# Side-chain preferences of a minibinder for a Streptomyces sigma factor

The binding site on this Sigma-70 family RNA polymerase sigma factor from Streptomyces poses a problem of mixed chemistry. Aliphatic and aromatic side chains lie beside acidic and hydroxyl groups, so a binder must cover nonpolar surface while compensating any polar group it shields from water. All structures and binding outcomes here are computational predictions, with no experimental measurement behind them.

Target sequence: MHGGQPGVVNADGTEPGPVTIPSNSGGGLGTLTEWWAYDGSMDPTAATHLRGSCSCGWRGETLYPVDWDQAHEQQPYEYDTSGPERDWLQHTEEVRAALVPLPETLAALLDQVNEQVSVLSDREPLVALRAANILQQHTRMSQQNAARTIEQDRISPAAVGTALGCTPSQAKDQLRTYR

Starting minibinder, 71 residues: NRKGRRANIEKLKRHYGFNERLHNWLGHPAELARKAGDTKLYKSLKDDQGQAFDMMISLDNQIMEEEAKLQ

This is the structural model for those sequences.
């Protein structure tokens, strides 16, 4: 899973934890990780830079100074975070490029199946559901067979993760589910 | 004392500004939820927005009380 947002960096190069939001009732947001929350108003000292940040743990190398005076004159969505966003998009392209390729004809068949089942979901939901159930049963068997072969060939969790676009930990958990 | 009271007033003012930015920021995803017809999410975000607004009112009252004690 690759979700991106501008991330913050402290003056000492560290990444601060979530900002705690006091609540009268104990309900509501609780914490925030949005970049604009790190302006020094709450307990964390004001962050000094933004960078690309991904939920997979990737962090961009380029640090973009944040101007809190300008940020406070604008709404958070008006502040220019295009640098961190562009860096994150490049990260996602690199992940995609490292995926194990599918044979072109198989990729086309998968697209056709997905489109047909999607079209049927509104007009013929019982047909769509039955088709989805058949696919699920067949894919479960294929996953089990592939996982067995991966283990027999001793393909590392890191190599599996790169091929599938996930972390080594996620790859390990996924393979355990199939055995 | 006066020094401690001034420091507390500055902290309250920082927290007021934070809740104002939180209130304003929540408006954007709430409008997106409304346009998408996601009524449950819309109401949840509007409730959070209201909590931030109520906190602003409470903080403003506390600031006025503390400032009056400096007079």
């Amino acid at each position: 899973m690759h979700g991106g947002q501008p991330g913050v960096v402290n003056a000492d190069g560290t990444e601060p934890g979530p900002v705690t939001i006091p609540s009268n009732s104990g309900g509501g947001l609780g914490t925030l990780t949005e970049w604009w929350a790190y302006d020094g108003s709450m307990d964390p000292t004001a962050a000094t830079h933004l960078r690309g940040s991904c939920s997979c743990g990737w962090r961009g190398e380029t640090l973009y100074p944040v101007d809190w005076d300008q940020a406070h004159e604008q709404q958070p969505y008006e502040y220019d975070t295009s640098g961190p966003e562009r860096d994150w998009l490049q990260h996602t392209e690199e992940v995609r490029a490292a995926l194990v390729p599918l044979p072109e004809t198989l990729a086309a068949l998968l697209d056709q199946v997905n489109e047909q089942v999607s079209v049927l979901s509104d007009r013929e939901p019982l047909v769509a559901l039955r088709a989805a159930n058949i696919l699920q049963q067949h894919t479960r068997m294929s996953q089990q067979n592939a996982a067995r072969t991966i283990e027999q060939d001793r393909i590392s969790p890191a190599a599996v993760g790169t091929a599938l676009g996930c972390t080594p930990s996620q790859a390990k958990d996924q393979l355990r589910t199939y055995r | 004392n006066r020094k401690g009271r001034r420091a507390n007033i500055e902290k309250l003012k920082r927290h007021y500004g934070f809740n104002e930015r939180l209130h304003n920021w929540l408006g954007h995803p709430a409008e997106l939820a409304r346009k998408a017809g996601d009524t449950k999410l819309y109401k949840s975000l509007k409730d959070d927005q209201g909590q931030a607004f109520d906190m602003m009112i409470s903080l403003d009252n506390q600031i006025m009380e503390e400032e009056a004690k400096l007079q």

Helix 1 of the binder makes most of the initial contacts, while helix 2 touches target L29. Each mutant is built on the running best and compared with it. Mutations always refer to the binder.

## The helix 2 flank and the middle of helix 1

The first mutant, D48L, replaces a helix 2 aspartate that lies against target L29. It is annotated as lowering predicted affinity and is dropped. The model cannot place it reliably on the target. Leucine would seem a natural neighbor for another leucine, and the contacts do not explain the loss.

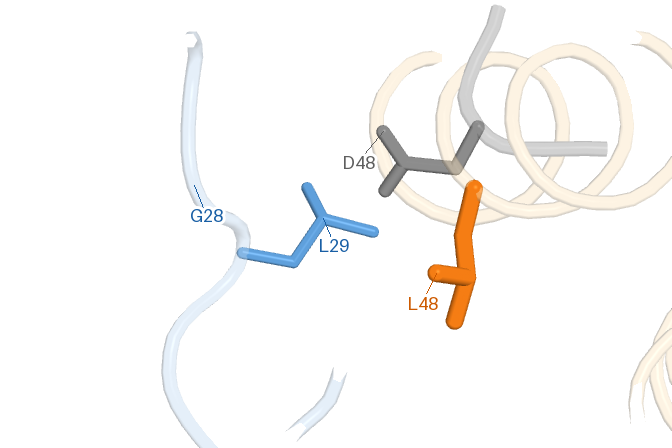
D48L near target G28 and L29, with the old side chain in gray, the new one in orange and target residues in blue. In every panel, a dashed line is a polar contact in that particular model; a bond that most other predictions lack is treated as absent in the text.

H15Q/F18W/N19F alters helix 1, where H15 touches target M42, F18 sits among target I21, W36, A37, S41 and M42, and N19 has no steady partner. Introduced into the running best, the set produces a predicted gain in binding and is carried forward. Q15 retains the M42 contact, and F19 reaches target I21 and P22. W18 trades target W36 for V19 and L32 and hydrogen-bonds to the A37 backbone, which phenylalanine's ring cannot do. Added nonpolar coverage and this bond probably help, although the three mutations share the credit.

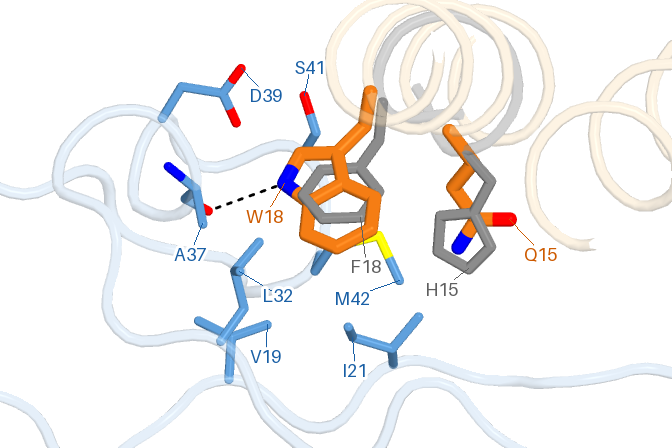
F18W and H15Q with target V19, I21, L32, A37, S41 and M42.

R14K changes a helix 1 arginine that only grazes target S41. When it is introduced, the modelled complex is about as tight as before, and it is not retained. K14 rests against S41 and hydrogen-bonds to it through its own backbone, an interaction that needs no particular side chain.

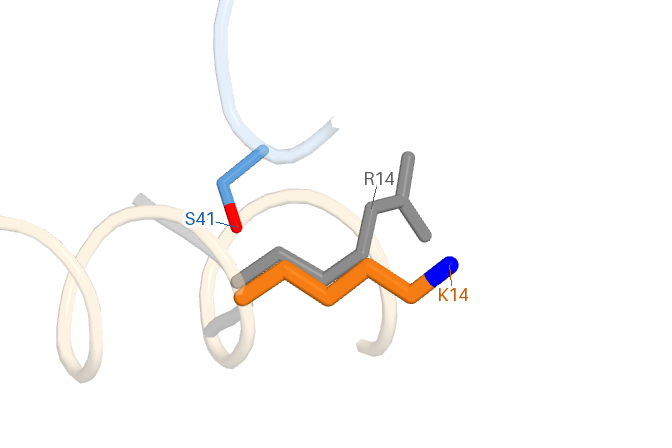
R14K beside target S41.

W18Y replaces the indole that bonds to the target A37 backbone and contacts V19, I21, L32, S41 and M42. With it in place, the binder is predicted to underperform the running best by a wide margin, and W18 stays. No dependable bound structure emerges. Tyrosine's smaller ring and differently placed donor presumably cannot reproduce the tryptophan's fit.

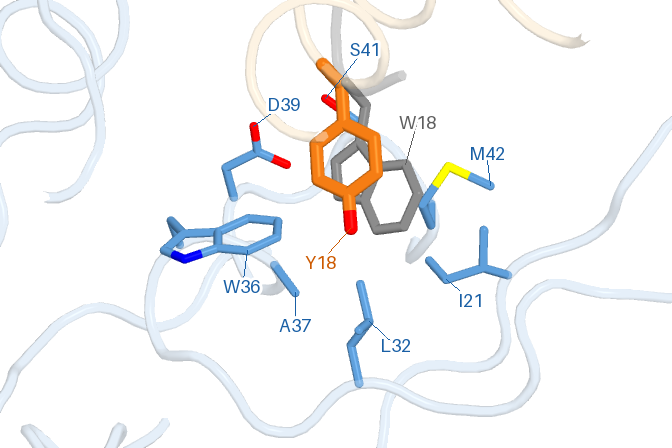
W18Y with target I21, L32, W36, A37, S41 and M42.

F19I/L22V/M55W spans both helices. Binder F19 touches target I21 and P22, L22 touches target I21 and W36, and M55 touches target S23 and N24. The mutant is expected to bind far worse and is discarded. Its position on the target is unresolved. Shorter, β-branched residues may leave gaps along helix 1, or tryptophan may crowd the target loop, but these effects cannot be separated.

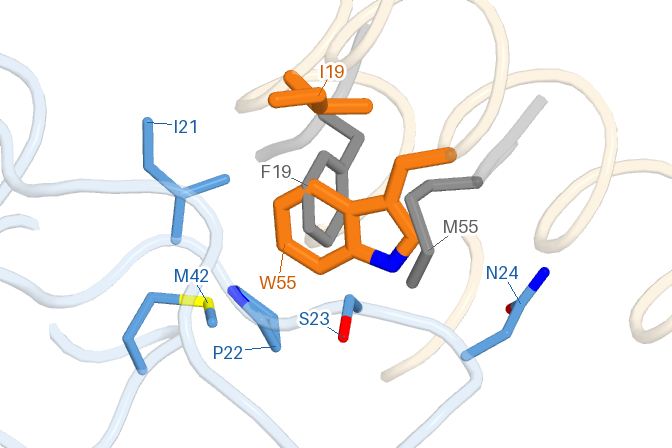
M55W and F19I near target I21, P22, S23, N24 and M42.

D48L is now made in the H15Q/F18W/N19F background, where the aspartate still lies against target L29. The variant is annotated as enhancing predicted affinity and becomes the running best. L48 contacts both I21 and L29 of the target, while binder F19 loses I21 and binder S58 loses a hydrogen bond to target N24. Removing a charge from nonpolar surroundings is a plausible benefit. Given the earlier result for D48L, that benefit may depend on helix 1 already being well seated.

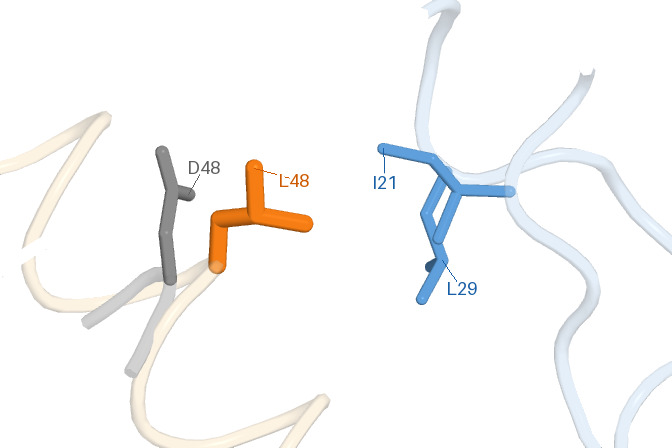
D48L with target I21 and L29.

W18V/F19N/D60H replaces the indole at the target A37 backbone, the phenyl ring now touching target P22 and M42, and a helix 2 aspartate with no steady partner. Introduced into the running best, it produces a large predicted loss in binding and is set aside. The model finds no convincing way to dock it. Removing two neighboring aromatic rings is the likeliest cause, though D60H is not tested alone.

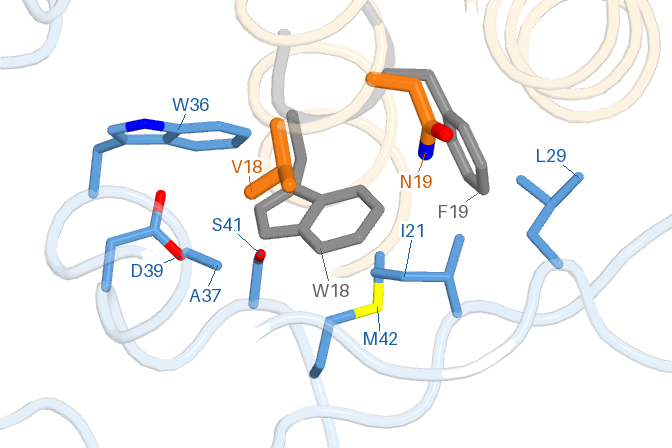
W18V and F19N near target I21, W36, A37, S41 and M42.

D47N removes a helix 2 charge that makes no lasting contact with the target. The computed complex is no different in strength, so D47 stays. N47 also lacks a partner, and the bond from binder S58 to target N24 returns without evident benefit.

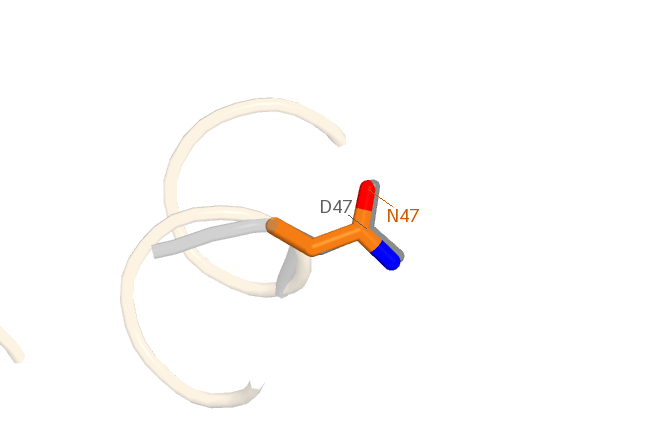
D47N, with no target residue close enough to be drawn.

## The polar rim and the adjoining aromatic contacts

R14K/P29E/A52V combines a change at R14, whose backbone bonds to target S41, with changes at P29 in helix 1 and A52 in helix 2, neither in steady contact with the target. The binder appears in the model to outbind the running best by a large margin, and all three mutations are kept. K14 lies against S41, while E29 and V52 make no steady target contact. Elsewhere, binder R21 gains a hydrogen bond to target S41 and a contact with P76, and binder N24 bonds to target Q75.

Because R14K alone was neutral earlier, an indirect effect of the other two mutations seems likely. Replacing proline may regularize helix 1, and valine may adjust how the helices fit together, but neither is isolated.

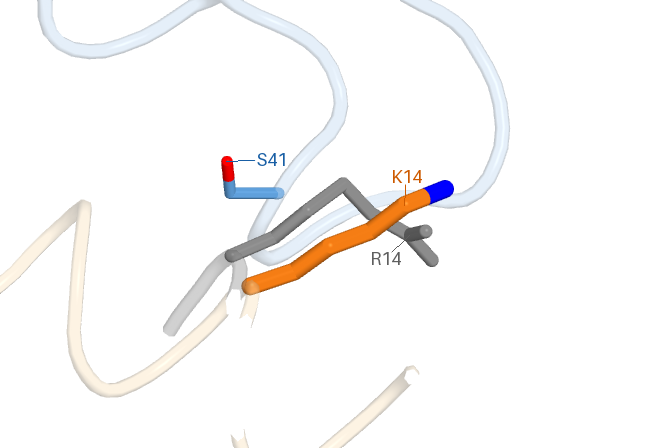
R14K next to target S41.

R21Q/L48A/Q51E alters an arginine that forms a salt bridge with target D39, bonds to S41 and lies against W36, H72 and P76. Of the other two binder residues, L48 now only brushes target I21 and L29, and Q51 touches L29. The predictions suggest worse binding, and the mutant is not kept. Q21 retains W36 and P76 but offers D39 only a neutral hydrogen bond. A48 loses touch with the target, while E51 still meets L29. The lost ion pair and reduced nonpolar coverage may both contribute.

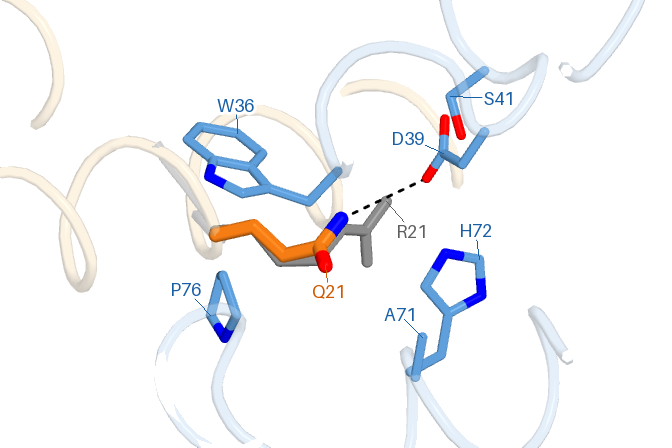
R21Q with target W36, D39, S41, H72 and P76.

F19R/R21I/Q51H changes the binder residues facing target P22, D39 and L29, respectively. It is annotated as sharply lowering predicted affinity and is dropped. I21 of the binder still touches target W36 and P76 but cannot pair with D39, and R19 and H51 make only glancing contacts. The binder shifts, losing the contacts of K14 and Q15 and that of W18 with target I21. An arginine at position 19 apparently cannot substitute for one at 21.

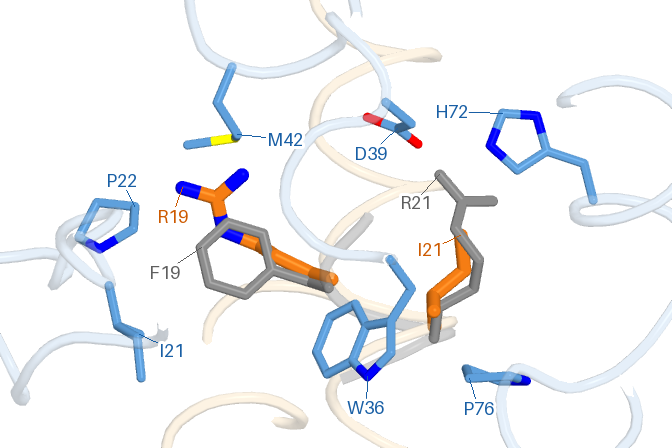
R21I and F19R with target I21, P22, W36, D39, M42 and P76.

W18Q puts a flexible amide in place of the ring that spans target V19, I21, L32 and M42 and bonds to the A37 backbone. This single mutation produces a large predicted loss in binding and is rejected. Q18 hydrogen-bonds to target D39 and the backbones of W36 and A37, yet gives up V19, I21 and L32. Binder K14 and Q15 also disengage. Extra hydrogen bonds evidently do not make up for the indole's broad nonpolar surface.

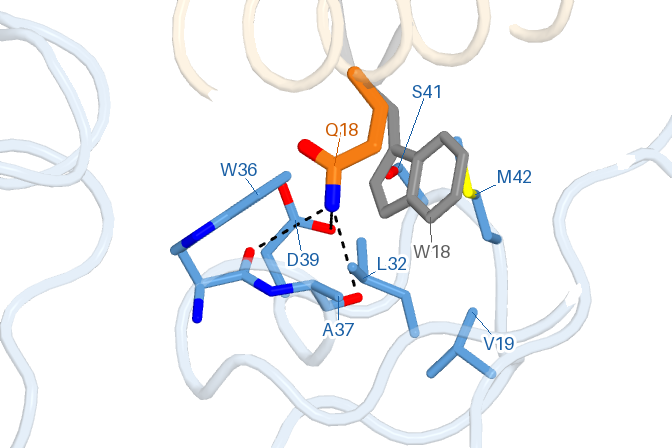
W18Q with target V19, L32, W36, A37, D39 and M42.

K14Q/R21L/W25Y replaces the lysine at target S41, the arginine paired with target D39, and a tryptophan lying against target E34, W36 and P76. The complex is predicted to be much weaker, and the running best stands. No reliable binding geometry is obtained. Loss of the salt bridge would fit the other results at position 21, although the smaller ring at 25 may also matter.

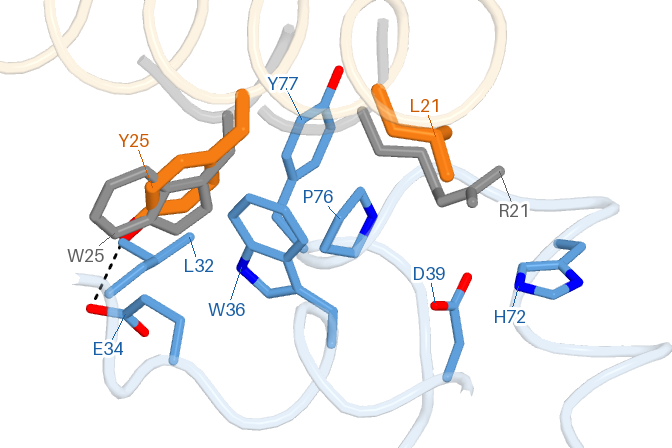
R21L and W25Y near target E34, W36, D39, H72 and P76.

K14R restores the original residue at the contact with target S41. With it in place, the binder appears to match the running best in predicted binding, and K14 is retained. R14 makes the same contact, supporting the inference that lysine contributed little to the gain from R14K/P29E/A52V.

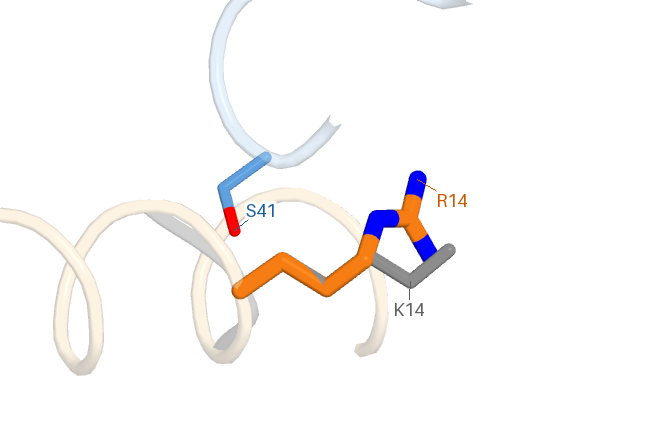
K14R beside target S41.

W18F/L22R/H28S changes the indole at target A37, the leucine against target I21, L32 and W36, and the histidine against target Y77. The mutant is expected to bind worse and is discarded. It docks differently, with F18 against target W36, A71 and H72, R22 against W36 and bonded to the P76 backbone, and S28 without a partner. Losing the indole while putting a charge at a nonpolar contact may disfavor the original arrangement.

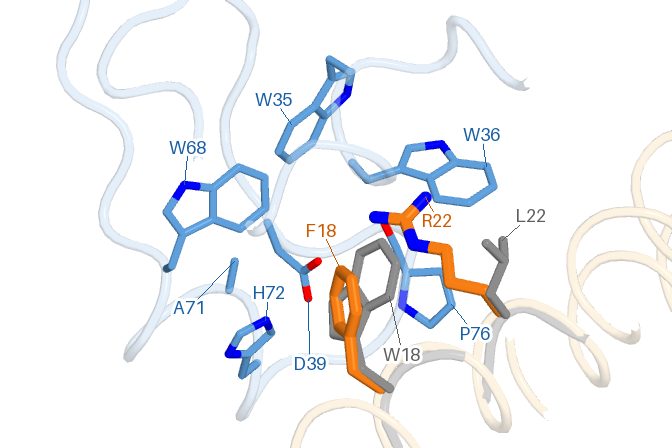
W18F and L22R with target W36, A71, H72 and P76, the old binder being laid onto the new pose.

## The edges of the interface

Q51R replaces the helix 2 glutamine lying against target L29. It is annotated as preserving predicted affinity and is not adopted. R51 keeps the contact, as glutamate did, suggesting that it relies on the methylene groups these side chains share.

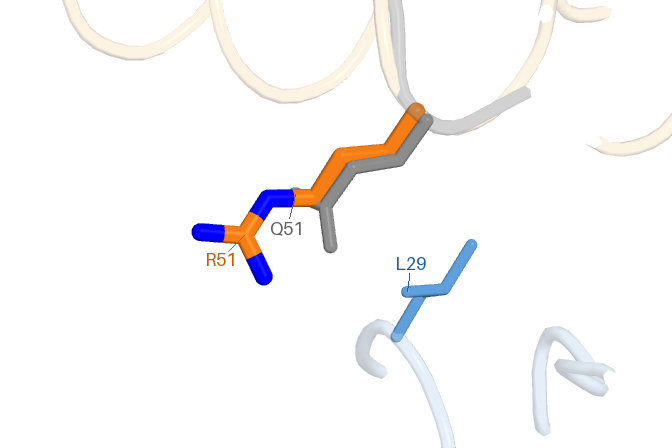
Q51R beside target L29.

K14L/N24T/L48G alters the lysine at target S41, the asparagine bonded to target Q75, and the leucine in light contact with target I21 and L29. Introduced into the running best, it produces a predicted loss in binding and is dropped. L14 still touches S41, and T24 meets Q75 without the hydrogen bond. G48 makes no contact, and binder W25 loses target P76. The missing bond and a helix-loosening glycine are both plausible causes.

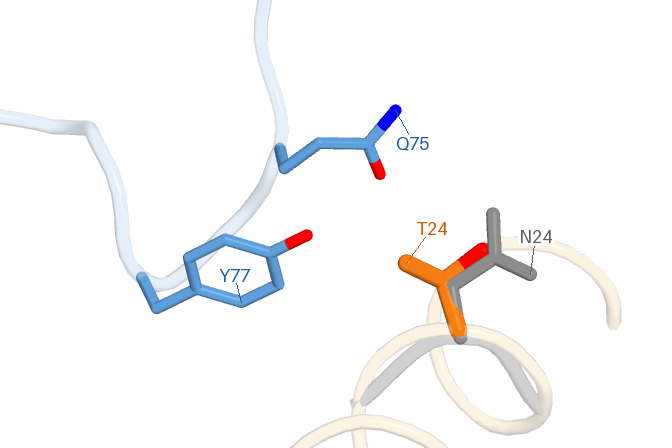
N24T with target Q75 and Y77.

## The complete interface

The best design overall carries R14K/H15Q/F18W/N19F/P29E/D48L/A52V. It is predicted to bind far better than the starting design, with a confidently modelled interface.

Final sequence: NRKGRRANIEKLKKQYGWFERLHNWLGHEAELARKAGDTKLYKSLKDLQGQVFDMMISLDNQIMEEEAKLQ

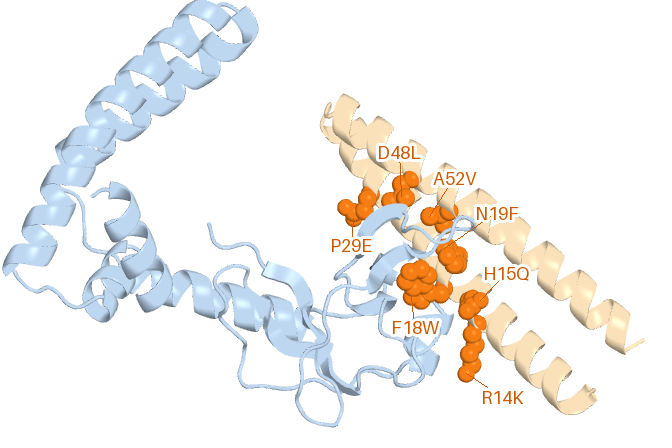
The final complex, with the target in pale blue, the binder in pale orange and side chains that differ from the start as orange spheres.

The predictions favor an interface carried by helix 1. The clearest preference is for tryptophan at binder position 18, covering target V19, I21, L32 and M42 while bonding to the A37 backbone. Tyrosine and glutamine are each strongly disfavored there. Arginine at 21 supplies a long side chain across target W36 and a charge for D39. Every mutant lacking it fares worse, though always with other mutations present.

Evidence from combined mutations also favors keeping the binder's nonpolar F19, L22 and W25, and an asparagine at 24 that bonds to target Q75. Leucine at 48 helps in the background containing Q15, W18 and F19, and E29 and V52 are best retained together despite lacking direct contacts. Position 14 accepts lysine or arginine, 47 aspartate or asparagine, and 51 glutamine or arginine. The changes to avoid, on these predictions, are shrinking the central nonpolar side chains, placing charges among them and leaving target D39 without its cationic partner.